Q: The target is the TIR-like domain-containing Thoeris protein ThsB, from bacteria.

Target sequence: MSYRNKTYVAFASEDIKSYRLMEAWRENKNIAFDFYDAHDLFISRDTSRPETIKKNLRERMKNAKQIVLLGSPDAKRKGGDGVSFLAYEIQIALEFNLPVVVAHLDGSRGGNSANYPKPLSDANHYTMSVSFQPTIIKHALENYAGSFATSKTTGERIYLASVYSGLGL

Starting binder: SEEEIRKIRKKVLDILEKKEKYASKHDPEEAEMVRHYIDWVKTSNLSLFLLKVIHKSLKKELAVVERLEKEEQ

This is the structural model for those sequences.
């Protein structure tokens, strides 16, 4: 069975290498990991018209069922700056009430506010923090995101160490 | 092989430089991202597998840039 939800990956410009590593995970036959790449579409717009770029980004995010946010100090800074594409992506994720997996690039499993954009904290949005590795990201997308719409949970959540060890991590 | 890595890295950088040039005119935030991408490709010991994955993606992205440039003329 192939259960494929489109995943939108949000990241600060500085973190492009980590996004491309995720693309390589997707192409690796030994890693079952899917995501929807909307960044190729930013170049198709007249950059003198910022509202057109944001409209196209919004249309792409309408097709996503879940978000992976690459958590980092740059993501925290840009995600809360009110002007960057990442700030806008987070605003859209909150508006559409989408599940957000925060994958911490420093390997933290969560609880590190240095990697976590303030708008998510301020909204008390139900998120799942994980370390940046394919197995736990996939687990969160299959479990946390699958139950998100019916959950009454709020705020940042973090998996127990036993969840990681049960996955061989 | 090291020769294959060198050849693909050059192709990747050639595409990225074209994307950076276009983005600098039209999308400053995209241009910033592409500059980080160029720096990463230039300064990192990337595997042949990774270079092939990103090269494939970049060829698709370049086709979009080239189409947009024709539409501007």
């Amino acid at each position: 069975m192939s259960y494929r939800n489109k995943t939108y990956v949000a990241f600060a410009s500085e973190d492009i290498k980590s996004y491309r590593l995720m693309e390589a995970w997707r192409e690796n036959k030994n890693i079952a990991f899917d995501f929807y790449d909307a960044h190729d579409l930013f170049i198709s717009r007249d950059t003198s018209r910022p509202e057109t770029i944001k409209k196209n980004l919004r249309e792409r995010m309408k097709n996503a069922k879940q978000i992976v946010l690459l958590g980092s100090p740059d993501a925290k800074r840009k995600g809360g700056d009110g002007v960057s594409f990442l700030a806008y992506e987070i605003q859209i994720a909150l508006e559409f009430n989408l599940p957000v997996v925060v994958a911490h690039l420093d390997g933290s499993r969560g609880g590190n506010s240095a990697n976590y954009p303030k708008p998510l904290s301020d909204a008390n949005h139900y998120t799942m923090s994980v370390s940046f590795q394919p197995t736990i990201i996939k687990h969160a997308l299959e479990n946390y995101a699958g139950s998100f719409a019916t959950s009454k949970t709020t705020g940042e959540r973090i998996y127990l160490a036993s969840v990681y060890s049960g996955l061989g991590l | 092989s090291e020769e294959e890595i060198r050849k693909i890295r050059k192709k990747v950088l050639d595409i990225l430089e074209k994307k950076e040039k276009y983005a600098s005119k039209h999308d400053p935030e995209e241009a910033e991202m592409v500059r980080h991408y160029i720096d990463w490709v230039k300064t990192s010991n990337l595997s042949l597998f990774l270079l092939k994955v990103i090269h494939k993606s970049l060829k698709k992205e370049l086709a979009v840039v080239e189409r947009l440039e024709k539409e501007e003329q």

A: All structures and binding effects described here are predicted by computation, and none is measured.

Q: What happens with E to M at position 30 and V to A at position 34 of the binder?

A: The pair is predicted to stabilize the complex and becomes the parent sequence. Both sit in helix 2. E30 has no lasting contact, whereas M30 rests against the target's F85, plausibly because a nonpolar chain suits an aromatic ring. Position 34 stays off the target, and neither substitution is tested alone.

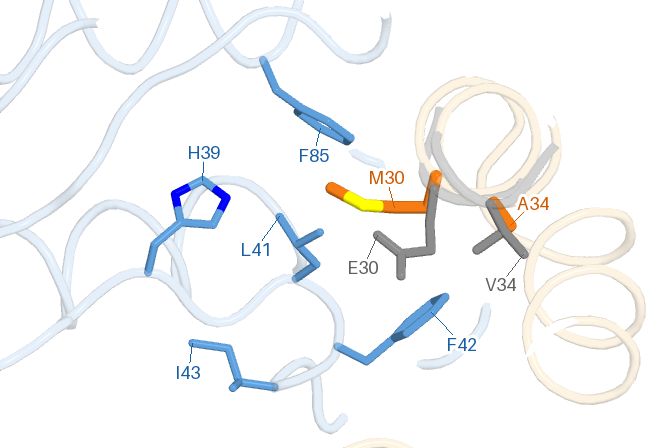
E to M at 30 and V to A at 34 near target L41, F42 and F85, with old side chains gray, new ones orange and target residues blue. In every panel, a dashed line is a polar contact in that particular model; a bond that most other predictions lack is treated as absent in the text.

Q: What about H to K at position 36 with F to H at position 49?

A: Predicted binding is much weaker, with no reliable placement of the binder. In the parent, H36 lies against target E14, and F49 in helix 3 covers target A24, E27 and N28. A smaller, more polar ring may cover that patch poorly, though either substitution could be responsible.

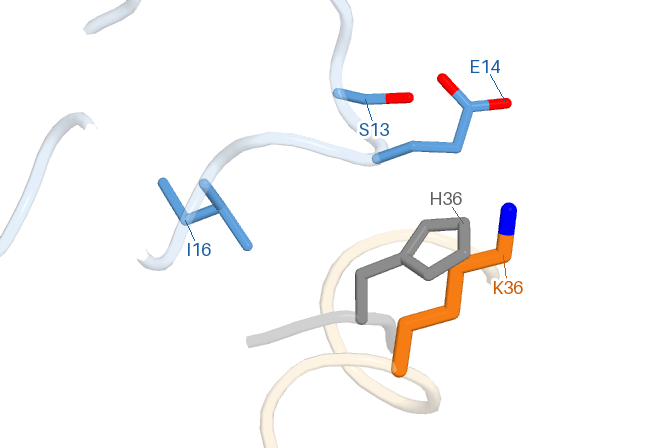
H to K at 36, with target S13, E14 and I16.

Q: And M to N at position 33 with E to K at position 72?

A: This variant underperforms badly in silico, and its binding mode is uncertain. M33 normally nestles among target F11, S13 and I16, while E72 makes no regular contact. Putting a short amide into that largely hydrophobic site is the likelier cause.

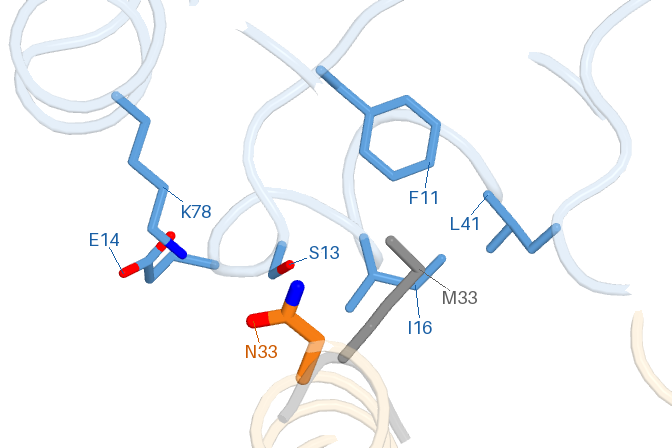
M to N at 33, laid onto the parent's pose, with target F11, S13 and I16.

Q: How about E to L at position 29, W to D at position 40 and V to N at position 53?

A: They are predicted to destabilize the complex greatly, leaving no trustworthy pose. The parent's E29 hydrogen-bonds to the backbone of target F85, W40 lies against target K17 and R20, and V53 meets target E23, A24 and E27. Leucine's side chain cannot hydrogen-bond and the other replacements give up nonpolar surface, so all three are suspects.

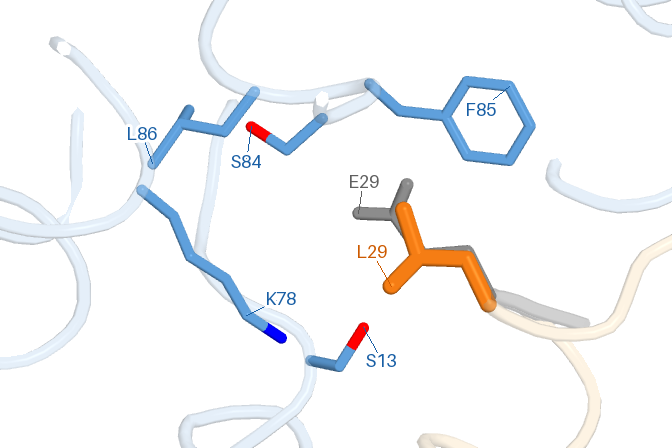
E to L at 29, laid onto the parent's pose, with target S84 and F85.

Q: What follows from K to R at position 19 and E to L at position 32?

A: Much weaker binding is predicted. R19 in helix 1 reaches target F42 but brings positive charge near target R20. L32 touches target E14 and cannot keep E32's salt bridge to target K78. The binder shifts, and its E29 loses the hydrogen bond to target F85. Both charge changes may hurt.

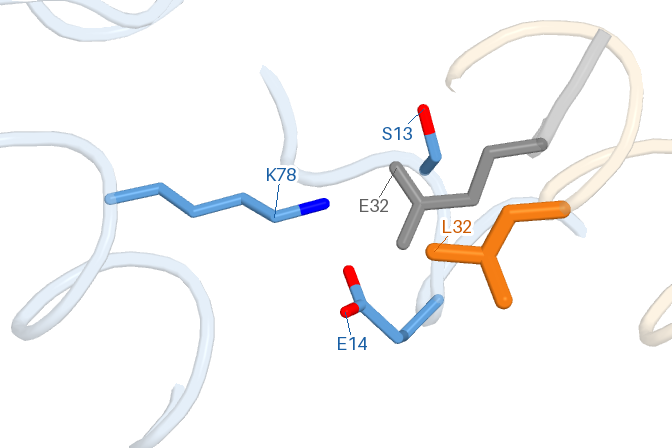
E to L at 32, with target S13, E14 and K78.

Q: What if M to N at position 33 comes with F to M at position 49?

A: The variant falls far below the parent in silico, with no dependable pose. It alters both the packing against target F11 and I16 and the ring over target A24. Both variants with N33 fare poorly, suggesting a need for nonpolar bulk there, so M49 is hard to judge.

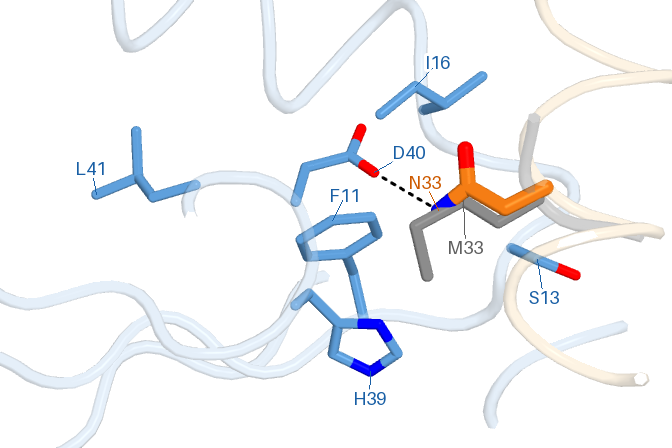
M to N at 33, with target F11, S13 and I16.

Q: How do E to Q at position 61 and E to Y at position 71 fare?

A: Predicted binding weakens sharply. In helix 3, E61's salt bridge to target R20 gives way to a hydrogen bond between Q61 and target D40, and the pose shifts. Y71 only grazes target R45. The neutral amide seems a poor replacement for the charge pair.

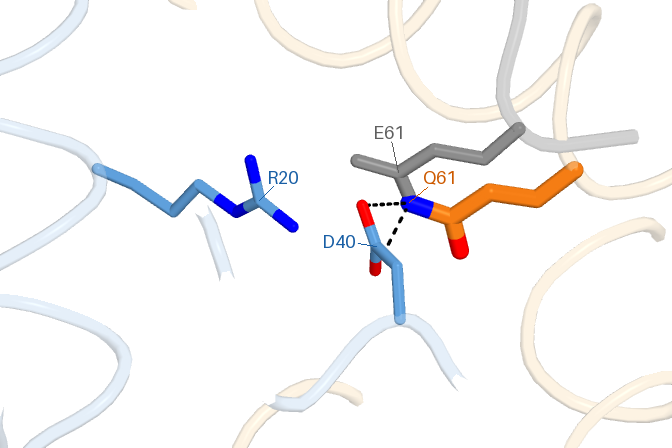
E to Q at 61, with target R20 and D40.

Q: What about M to F at position 30 with E to L at position 32?

A: Considerable destabilization is predicted. F30 gives up methionine's contact with target F85 and only brushes target F42. L32 again forfeits the bridge to target K78, and binder E29 again moves from target F85 toward S13, which suggests that position 32 helps hold this region in place.

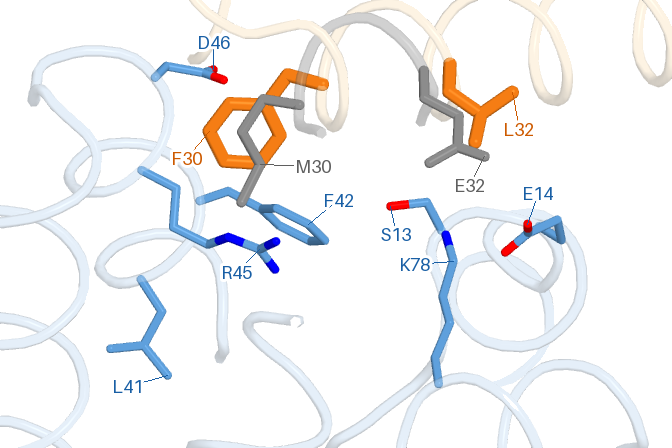
M to F at 30 and E to L at 32, with target E14, F42 and K78.

Q: And M to Q at position 30 with E to A at position 61?

A: The variant underperforms by a wide margin in silico and docks differently. Q30 has no lasting contact, and A61 just skims target I31. Losing the bridge to target R20 may remove an anchor, although the packing on target F85 disappears too.

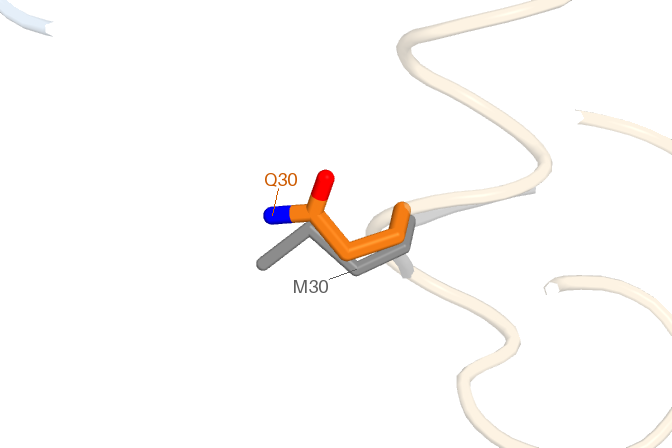
M to Q at 30, with the old binder laid onto the new pose and no target residue near enough to draw.

Q: What comes of E to D at position 32 and F to A at position 49?

A: Binding is predicted to be far weaker. D32 keeps the bridge to target K78 but no longer rests on target S13. A49 loses all of phenylalanine's contacts with target A24, E27 and N28, probably because a methyl group cannot reach them.

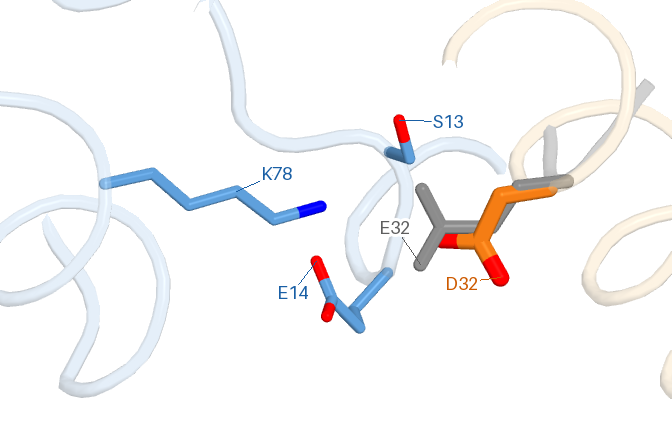
E to D at 32, with target S13, E14 and K78.

Q: What about E to N at position 29 with E to D at position 32?

A: This pair is predicted to destabilize the complex markedly. N29 loses target S84 and F85 and scarcely reaches S13, while D32 still pairs with target K78. Each side chain is one carbon shorter, so reach may matter alongside charge.

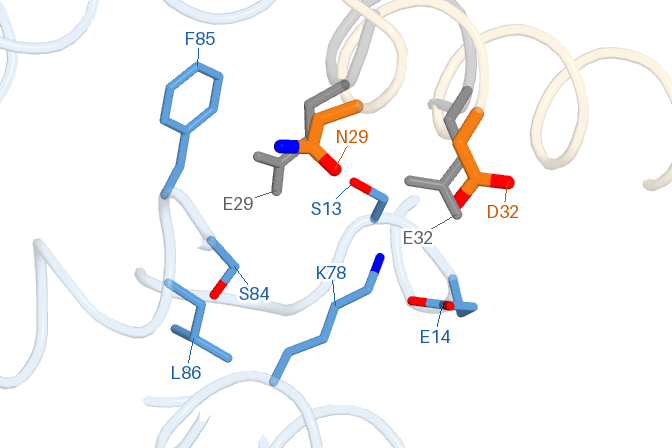
E to N at 29 and E to D at 32, with target S13, K78, S84 and F85.

Q: How do A to H at position 23, E to I at position 32 and Y to F at position 37 do?

A: In silico, they underperform substantially. Binder H23 stays clear of the target. F37 retains tyrosine's packing on target I16 and R20 but lacks the hydroxyl that hydrogen-bonds to R20. I32 loses the bridge to target K78, which binder E29 takes over while abandoning target F85. Either lost hydrogen bond could contribute.

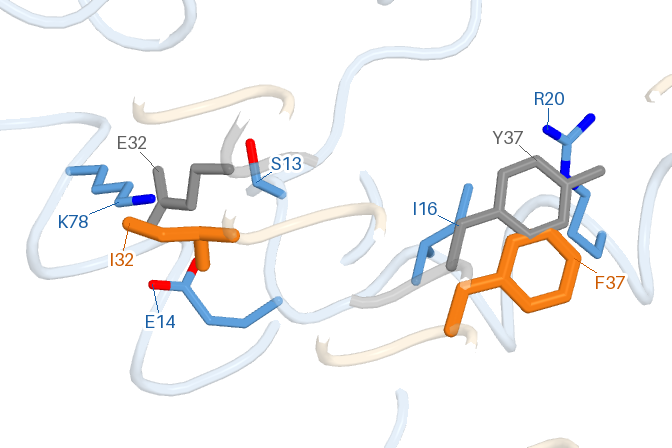
E to I at 32 and Y to F at 37, with target E14, I16, R20 and K78.

Q: What about K to E at position 19, K to R at position 56 and E to D at position 61?

A: Predicted binding drops steeply. E19 gains contact with target L41 and F42, and R56 bridges to target E27. However, D61 lies against target L41 and no longer pairs with R20, which binder I54 also leaves. Aspartate may be too short to hold that arginine.

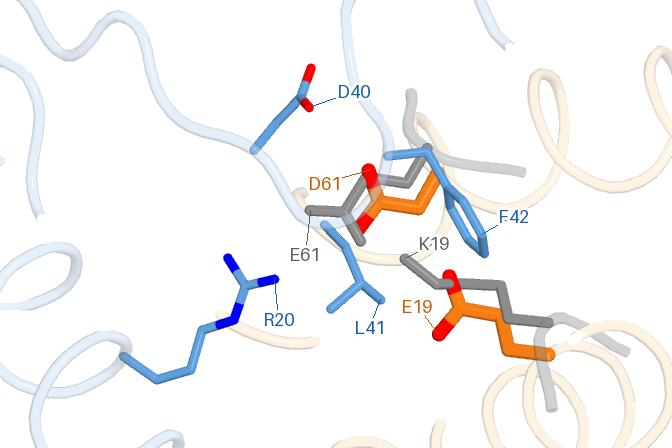
K to E at 19 and E to D at 61, with target R20, L41 and F42.

Q: And V to I at position 12, K to M at position 19 and Y to E at position 37?

A: This variant greatly outperforms the parent in silico and becomes the new parent sequence. E37 preserves the packing on target I16 and R20 and replaces tyrosine's hydrogen bond with a salt bridge to R20. M19 settles against target F42, while I12 makes no regular contact. Binder L50 also gains target L21, and K56 bridges to target E27. Better charge matching and added nonpolar contact are plausible reasons, but their shares are unknown.

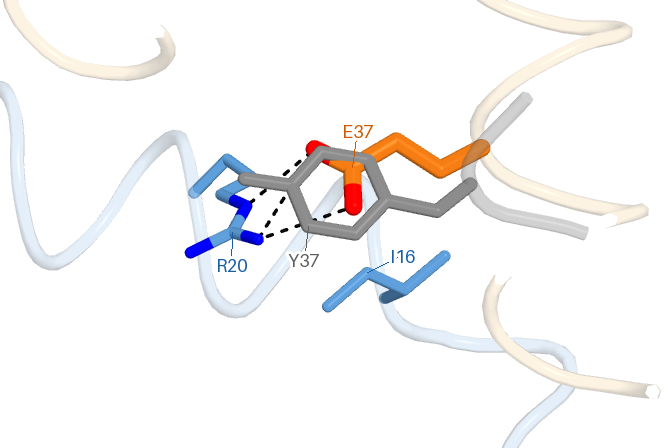
Y to E at 37, with target I16 and R20.

Q: What happens with E to T at position 37 and E to M at position 61?

A: The complex is predicted to be far less stable. Both salt bridges to target R20 vanish and the binder adopts another pose, with T37 off the target and M61 against target A24 and N28. This fits R20 acting as an anchor.

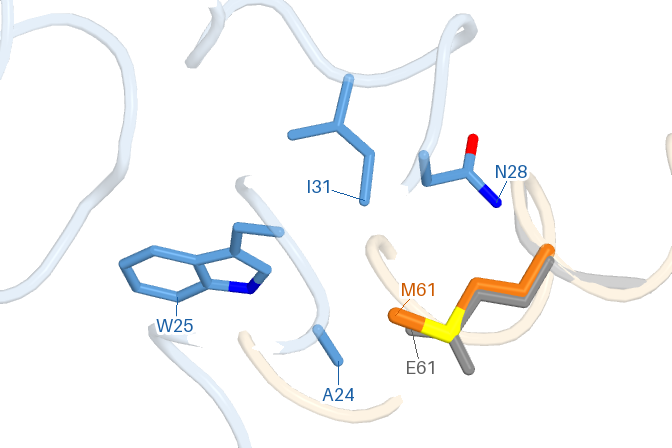
E to M at 61, with the old binder laid onto the new pose, near target A24 and N28.

Q: What about K to E at position 11, M to K at position 19 and M to E at position 30?

A: Predicted binding is essentially unchanged, and the parent stays. Binder E11 remains off the target. K19 loses target F42 and sits near the like-charged R20, while E30 touches target I43 in place of L41 and F42, methionine's partners in this parent. The contacts do not explain this tolerance, but neither methionine appears essential here.

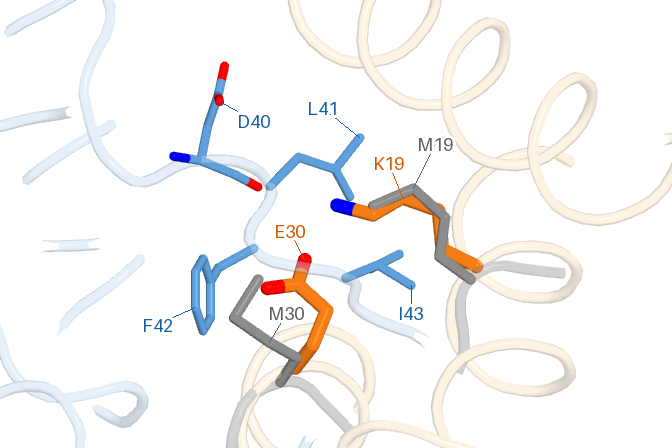
M to K at 19 and M to E at 30, with target L41, F42 and I43.

Q: Which design comes out best overall?

A: It carries I12, M19, M30, A34 and E37, and is predicted to bind far more strongly than the starting binder, with a confidently modelled interface.

Final binder: SEEEIRKIRKKILDILEKMEKYASKHDPEMAEMARHEIDWVKTSNLSLFLLKVIHKSLKKELAVVERLEKEEQ

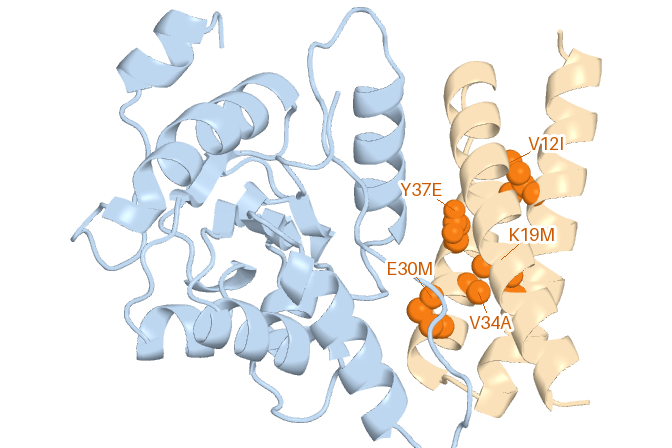
The final complex, with the target pale blue, the binder pale orange and side chains that differ from the start as orange spheres.

Q: What does this target want from a binder?

A: The predictions favor glutamates at binder positions 37 and 61 to pair with target R20, at 32 to pair with target K78, and at 29 to reach the backbone of target F85. They also favor hydrophobic packing: M33 against target F11 and I16, W40 against target K17 and R20, and F49 and V53 over target A24 and E27. Positions 19 and 30 seem more forgiving.

Since the substitutions come in groups, each preference is an inference. The pattern argues against shortening or neutralizing those glutamates, and against small or polar side chains at the hydrophobic positions.